The target is a Bacillus branched-chain amino acid ABC transporter substrate-binding protein.

Target sequence: MSLRDLDTVDFMGYDEDKKVAYLIIVDEEDWKDEEKHIDLLEEKINLYLGFIESEEVYERYPEVKGYNFVIKIYGKYRCTKWGKEFLEKVDEVLVEAGYGFQYVHKPFDEPEQTNNITD

Starting nanobody, numbered sequentially along the chain: QVQLQESGGGLVQAGGSLRLSCTTSGFTFRSYIVSWFRQAPGEEREFVGAITVISGSTDYADSVKGRFTISRDNAKNTFYLQMNSLKTEDTAVYYCAASPLLNLSGSEDKFYWGQGTQVTVSS

Modelled complex:
């Protein structure tokens, strides 16, 4: 699953207590080509909005009827300053349209297993 | 798919008024921006104004501010361009267009376009 896979939603998550459904994007791209990265994110997010607004989301996940929707990105790499400004603008636009938005940076690879092992 | 259809064009005397309509279909997204553009013969297509569907916020080119107004019919998927104090320079083919909400570069490759309607302002 990646930003380049425009045929599917990567993952779905829920919070039943808050009645929130998360449409999750897994972003494994680095930020070396910022323009291309931004284009990929725009396409993927617009795809997810179409999935919600066509009501196809309820055909596949009937349990989320009546839920609020949040677009959530798990980013493998730290974003650049330009990337951060882009994500802030995305948040403003999505909130105005009635959607939540979250970006979560995953930690770098964690070689704790290798650091704890001595041979 | 998304379709847009303009109507209401015609011939009008300078100083007069005209209202264009843009009827949309296949349009399920509240997250679209609907824009008006115009193109005179031999000229590049020119931005006229836009409305953000969900918020109702509008923006206009300087050349039409105070004379043109974009609005939406609450009961229909119809958008209007009210054109007042028309000038001969306003003569053009007028297009409506729809853009996805996330198109921060404003690339026209992502727009859905109507067929256009002719507006002719005589002196």
């Amino acid at each position: 699953m990646s930003l380049r896979d425009l045929d599917t939603v990567d993952f779905m998550g829920y919070d039943e207590d808050k009645k929130v459904a998360y449409l999750i994007i897994v972003d494994e791209e680095d930020w070396k080509d910022e323009e291309k990265h931004i284009d990929l994110l725009e396409e993927k997010i617009n795809l997810y909005l179409g999935f919600i607004e066509s009501e196809e989301v309820y055909e596949r996940y009937p349990e989320v009827k009546g839920y609020n929707f949040v677009i959530k990105i798990y980013g493998k790499y730290r974003c650049t300053k330009w990337g951060k400004e882009f994500l802030e603008k995305v948040d403003e636009v999505l909130v105005e349209a009635g959607y939540g938005f979250q970006y979560v940076h995953k930690p770098f690879d964690e070689p704790e297993q290798t650091n704890n092992i001595t041979d | 798919q998304v379709q847009l259809q303009e109507s209401g064009g015609g011939l009008v005397q300078a100083g007069g008024s005209l209202r264009l309509s843009c009827t949309t279909s296949g349009f399920t997204f509240r997250s679209y921006i609907v824009s008006w553009f115009r193109q005179a013969p031999g000229e590049e297509r020119e931005f006229v104004g836009a409305i953000t569907v969900i918020s109702g916020s509008t923006d206009y080119a300087d050349s039409v501010k105070g004379r043109f107004t974009i609005s939406r019919d609450n009961a229909k998927n119809t958008f209007y361009l009210q054109m007042n104090s028309l000038k001969t320079e306003d003569t053009a083919v007028y297009y409506c267009a729809a853009s996805p909400l996330l198109n921060l570069s404003g690339s026209e490759d992502k727009f859905y376009w109507g067929q256009g309607t002719q507006v002719t302002v005589s002196s």

All structures and changes in binding described here are computational predictions, unconfirmed by measurement.

We begin with S55T in the binder's CDR2, where the serine lies against target E96 and hydrogen-bonds to it. For this variant, the interface is predicted to bind better. Threonine still touches E96 but loses the hydrogen bond, so the contacts do not explain the gain. S55T is kept, and the variant becomes the parent, the best design so far and the basis for comparison.

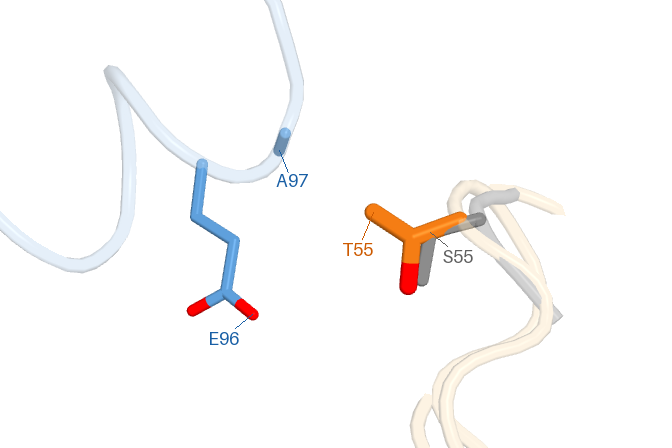
S55T beside target E96 and A97, with the earlier binder laid onto the new pose, the old side chain gray, the new one orange and target residues blue. Dashes in these pictures mark polar contacts in a single prediction; a bond that most other predictions lack is treated as absent in the text.

N103H changes a CDR3 asparagine that only grazes target E42. The variant is expected to bind worse than the parent. Histidine makes equally little contact, while in CDR1, F29 picks up target G50 and T28 leaves target E53. Nothing local accounts for the loss, and N103 stays.

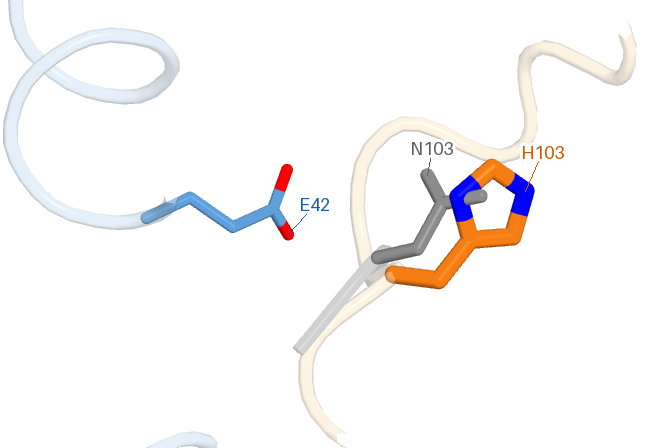
N103H beside target E42.

S105Y replaces another CDR3 residue that just brushes target E42. The computed verdict is a gain. Tyrosine rests against target I38 and W82 and hydrogen-bonds to W82, so the ring probably helps by covering a hydrophobic patch beyond the reach of serine. The parent now carries T55 and Y105.

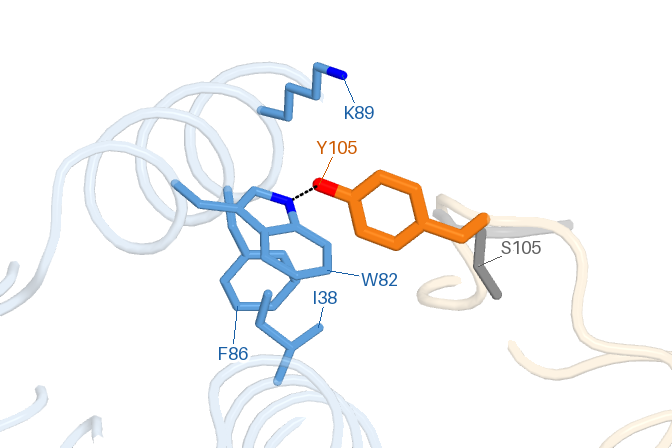
S105Y with target I38, W82, F86 and K89.

F29Y and Y105F together add a hydroxyl in CDR1, where F29 touches target G50 and E53, and remove one from the ring that meets target I38 and W82. For this variant, the modelled interface binds worse. Both rings keep their packing partners, but the hydrogen bond to W82 disappears. That is a plausible cause, although the pairing prevents us from blaming either substitution alone. Neither is kept.

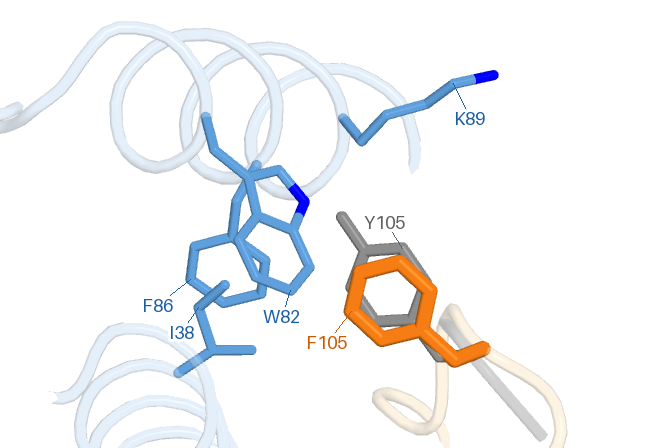
Y105F with target I38, W82, F86 and K89.

L104D alters a CDR3 leucine whose side chain lies on target F86 and K89 and whose backbone hydrogen-bonds to target E42. The variant is predicted to bind far worse and is dropped. No reliable pose emerges, so there are no new contacts to inspect. Presumably aspartate gives up the nonpolar packing while bringing a negative charge close to E42.

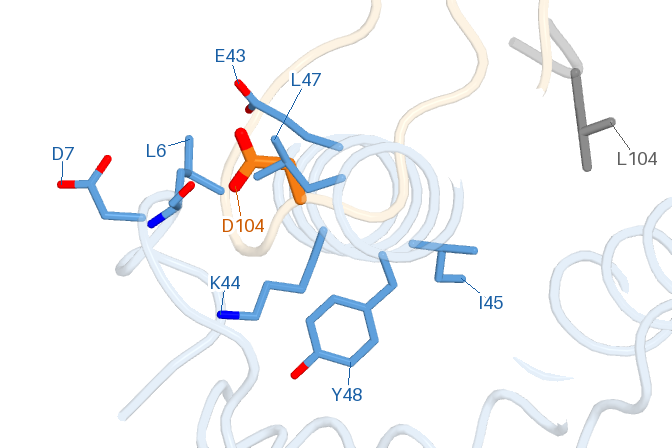
L104D laid onto the parent's pose, with target residues including E43, K44, I45, L47 and Y48.

L102Q changes a CDR3 leucine nestled among target E42, I45, V90 and V93, with a backbone hydrogen bond to target N46. The predicted verdict is a large loss. The binder cannot be placed with confidence. Leucine bridges two target helices here, and a polar amide is probably costly to bury between their aliphatic side chains. The parent stands.

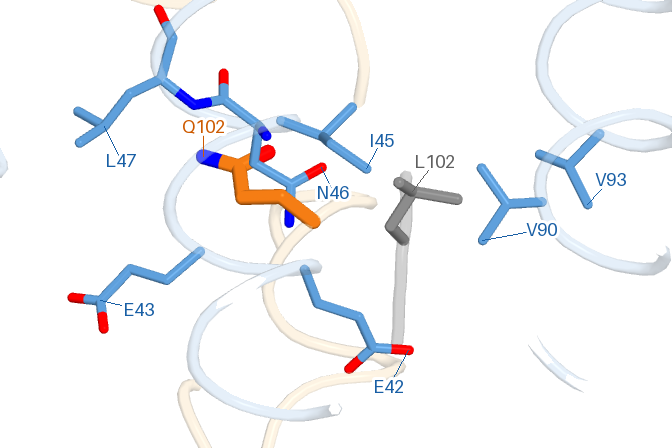
L102Q laid onto the parent's pose, among target residues including E42, I45, N46, V90 and V93.

In CDR1, S31W replaces a serine that touches target L49 and hydrogen-bonds to target E53 through both backbone and side chain. For this variant, computed binding is far worse. The bound arrangement is uncertain, but an indole is likely too large for a spot where the backbone comes so close to the target, and it cannot reproduce the hydroxyl's geometry. S31 stays.

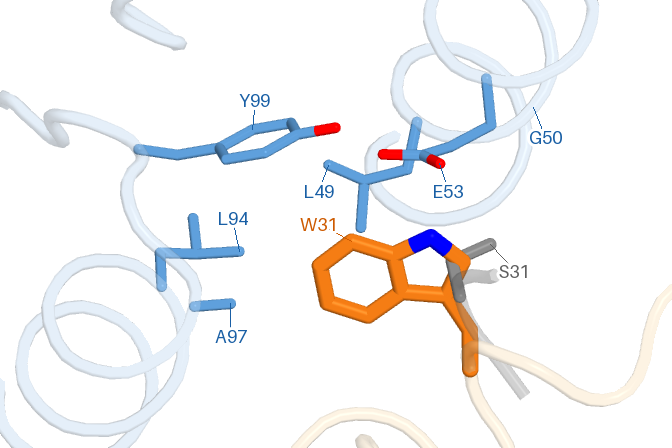
S31W with target L49, G50, E53, L94, A97 and Y99.

L102N and Y105Q put amides in place of the leucine between the target helices and the tyrosine on target I38 and W82. The variant is expected to bind far worse and is set aside. It has no dependable pose. Losing two hydrophobic contacts at once is the likely trouble, in line with L102Q, though the share of each substitution is unknown.

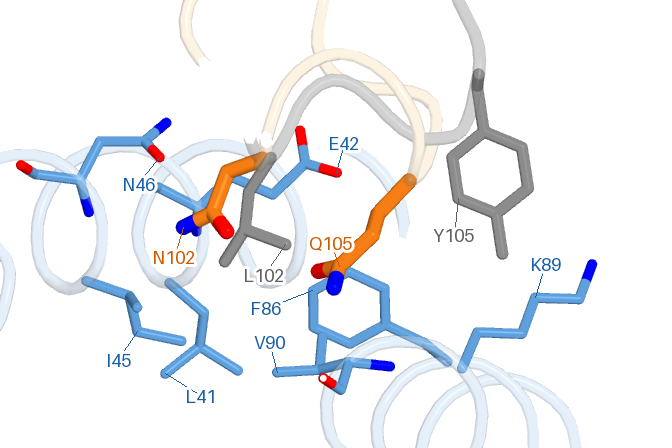
L102N and Y105Q laid onto the parent's pose, with target residues including E42, I45, N46, F86 and V90.

S31K and N103Y change the serine that bonds to target E53 and the asparagine at the edge of target E42. The modelled verdict is a large loss, and the parent is unchanged. Again the complex is poorly defined. Lysine might seem a good partner for a glutamate, but like tryptophan it may not fit at position 31. The tyrosine could also contribute, since histidine at 103 is already unfavorable.

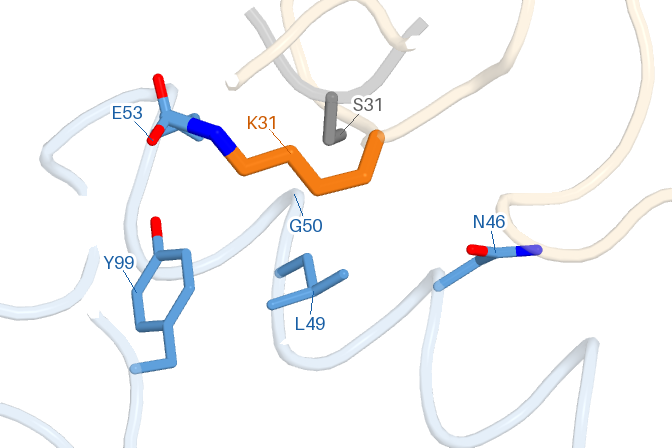
S31K with target N46, L49, G50, E53 and Y99.

L102K puts a positive charge where the leucine contacts target E42 along with I45, V90 and V93. For this variant, the interface is predicted to bind far worse. No convincing pose results. Any attraction to E42 is probably outweighed by the cost of stripping water from an amine in a largely nonpolar groove. The parent keeps its leucine.

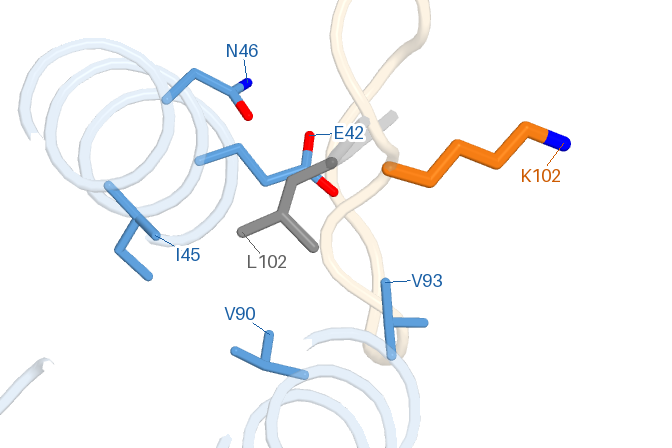
L102K laid onto the parent's pose, with target E42, I45, N46, V90 and V93.

F29R replaces the CDR1 ring that lies against target G50 and E53. The variant is expected to bind about as well as the parent. Arginine keeps the G50 contact but makes no salt bridge with E53, and binder I54 loses touch with target Y99. An aromatic ring therefore seems dispensable at 29, but with no advantage the substitution is not carried forward.

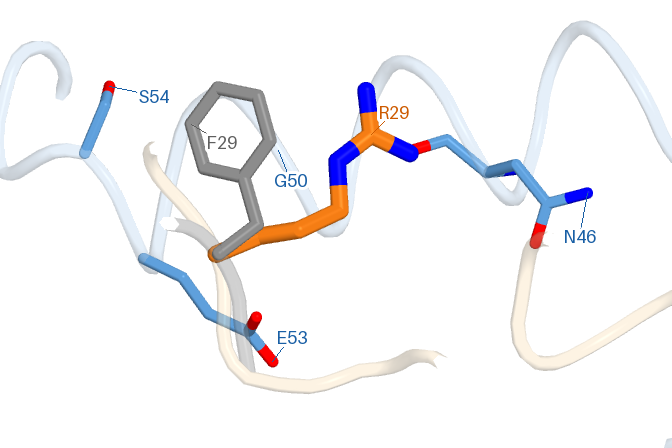
F29R with target N46, G50, E53 and S54.

K110N removes a CDR3 lysine that forms salt bridges with target D39 and E42. The computed verdict is a loss. Asparagine finds no lasting contact with the target. Elsewhere, binder Y105 gains target F86 and binder I54 loses target Y99. A short, neutral side chain presumably lacks both the reach and the charge to serve this acidic pair, and K110 stays.

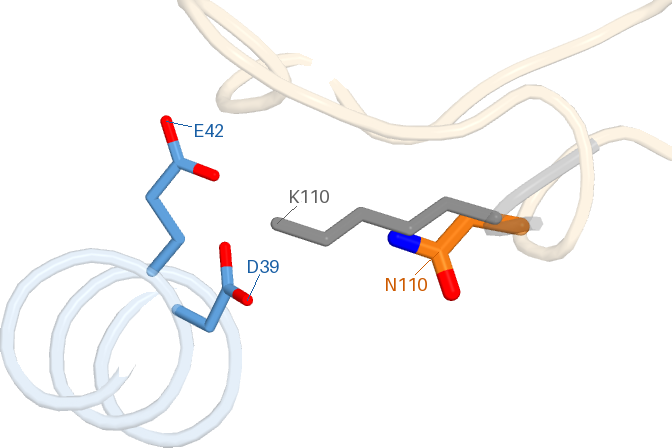
K110N with target D39 and E42.

L102I and L104V introduce beta-branching at two CDR3 leucines, the first among target E42, I45, V90 and V93, the second on target F86 and K89. For this variant, the modelled interface binds better. I102 keeps E42, V90 and V93, gives up I45, and adds packing against target N46 and L94. V104 holds the same partners as leucine, both backbone hydrogen bonds survive, and binder S31 now packs against target E53. The pair probably fits the helices more snugly, though this comparison cannot divide the credit. Both substitutions enter the parent.

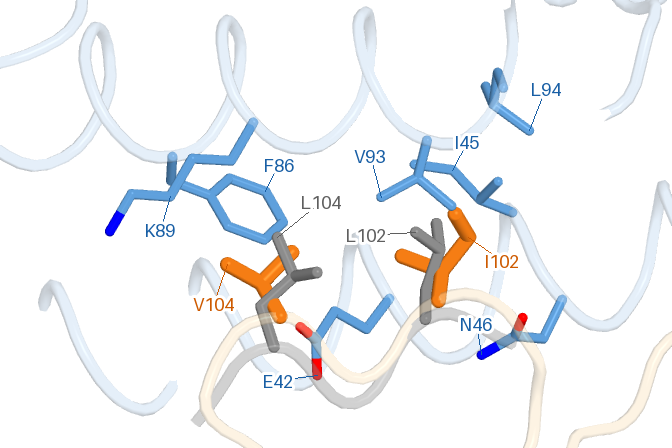
L102I and L104V with target E42, I45, N46, F86, K89, V93 and L94.

I102L restores leucine while leaving V104 in place, replacing the isoleucine that touches target E42, N46, V90, V93 and L94. The variant is predicted to bind far worse. Leucine regains target I45 and keeps the backbone hydrogen bond, but no longer packs against E42 or N46. That is a modest change in contacts for so large a loss. Still, it isolates I102 as important when 104 is valine, and suggests that shape matters here as well as hydrophobicity. I102 is retained.

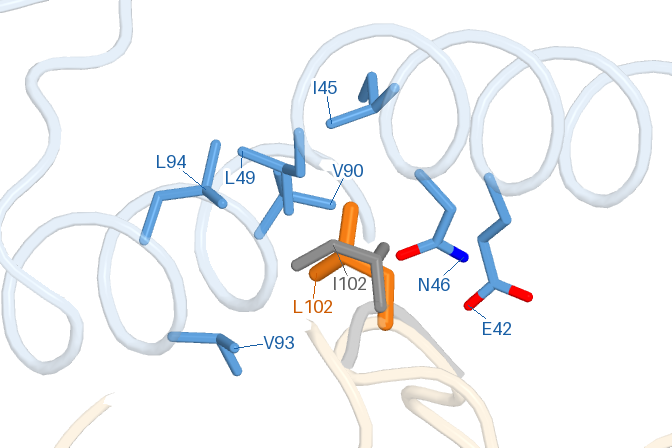
I102L with target E42, I45, N46, L49, V90, V93 and L94.

N103D and Y105T alter the asparagine that skims target E42 and the tyrosine that touches target I38 and bonds to target W82. The predicted verdict is a large loss, and neither is kept. Without a trustworthy pose, we can only suppose that aspartate is repelled by the acidic surface around E42, that threonine is too short to stand in for the ring, or both.

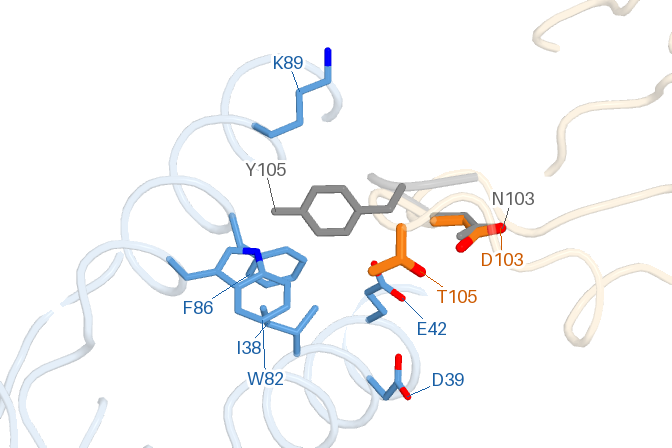
N103D and Y105T with target I38, D39, E42, W82, F86 and K89.

Back in CDR2, T55M lengthens the side chain resting on target E96. For this variant, computed binding is far worse. Methionine reaches both E96 and target A97, while binder I54 loses A97, and binder S31 trades packing against target E53 for hydrogen bonds to it. The longer side chain may displace its neighbor, although these shifts hardly explain the size of the loss. T55 stays.

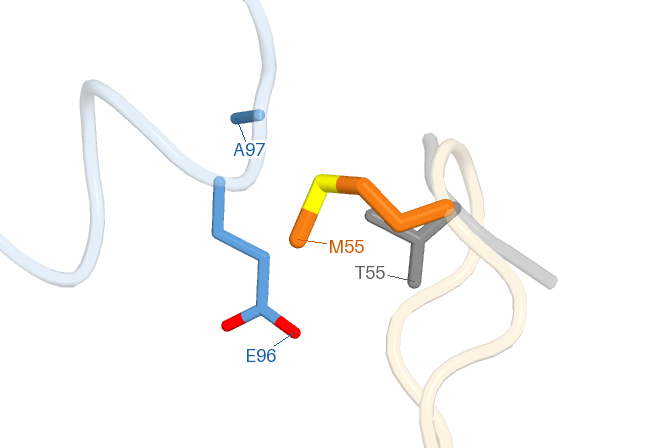
T55M with target E96 and A97.

P100Q and Y105F change a CDR3 proline lying on target N46 and the tyrosine that meets target I38 and W82. The variant is expected to bind worse, so the parent stands. Glutamine still touches N46, while phenylalanine leaves I38 and settles on target W82 and F86 without a hydrogen bond. Binder I102 and V104 gain target I45 and V90 respectively, and packing against target E53 passes from binder R30 and S31 to F29. Both variants containing Y105F fare worse, which hints that the hydroxyl matters, but neither tests it alone, and losing the proline's rigidity could also be costly.

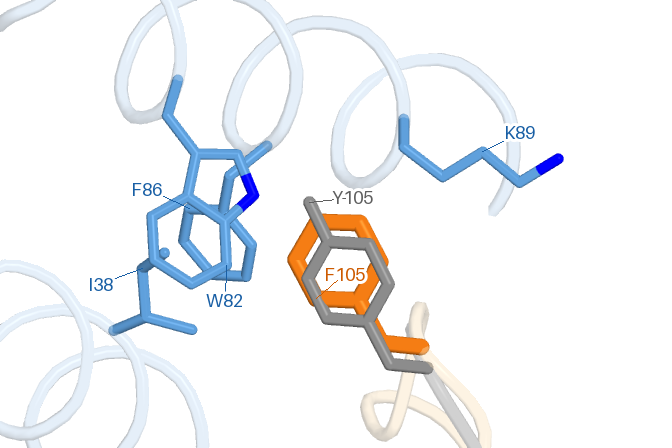
Y105F with target I38, W82, F86 and K89.

The best design overall carries S55T, L102I, L104V and S105Y. It is predicted to bind far better than the starting nanobody, and its interface is modelled with confidence.

Final sequence: QVQLQESGGGLVQAGGSLRLSCTTSGFTFRSYIVSWFRQAPGEEREFVGAITVITGSTDYADSVKGRFTISRDNAKNTFYLQMNSLKTEDTAVYYCAASPLINVYGSEDKFYWGQGTQVTVSS

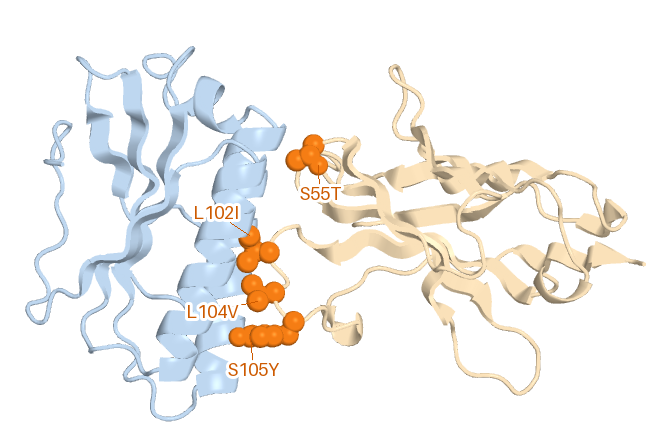
The whole final complex, with the target pale blue, the binder pale orange and the side chains that differ from the start shown as orange spheres.

What the predictions favor against this target is chiefly a hydrophobic CDR3 fitted between its helices. Binder position 102 wants an aliphatic side chain against target V90, V93 and L94, and 104 wants a nonpolar one on target F86 and K89. Isoleucine with valine is the best pairing tried, with their backbones hydrogen-bonded to target N46 and E42. Alongside them, binder P100 rests on N46, and binder L101, which is never varied, covers target L49 and V93. Tyrosine is favored at 105, where it reaches target I38 and bonds to W82, and lysine at 110, opposite target D39 and E42.

Around that core, the predictions favor compact residues: serine at 31 against target L49 and E53, and threonine at 55 against target E96. Their binder neighbors complete the interface, R30 forming a salt bridge with E53 and I54 lying on target A97 and Y99. Position 29 tolerates arginine, whereas no variant that changes N103 does as well as its parent, despite how little that residue touches. The things to avoid are polar or charged side chains at 102, an acid at 104, leucine at 102 combined with valine at 104, long or bulky residues at 31 and 55, and loss of the positive charge at 110.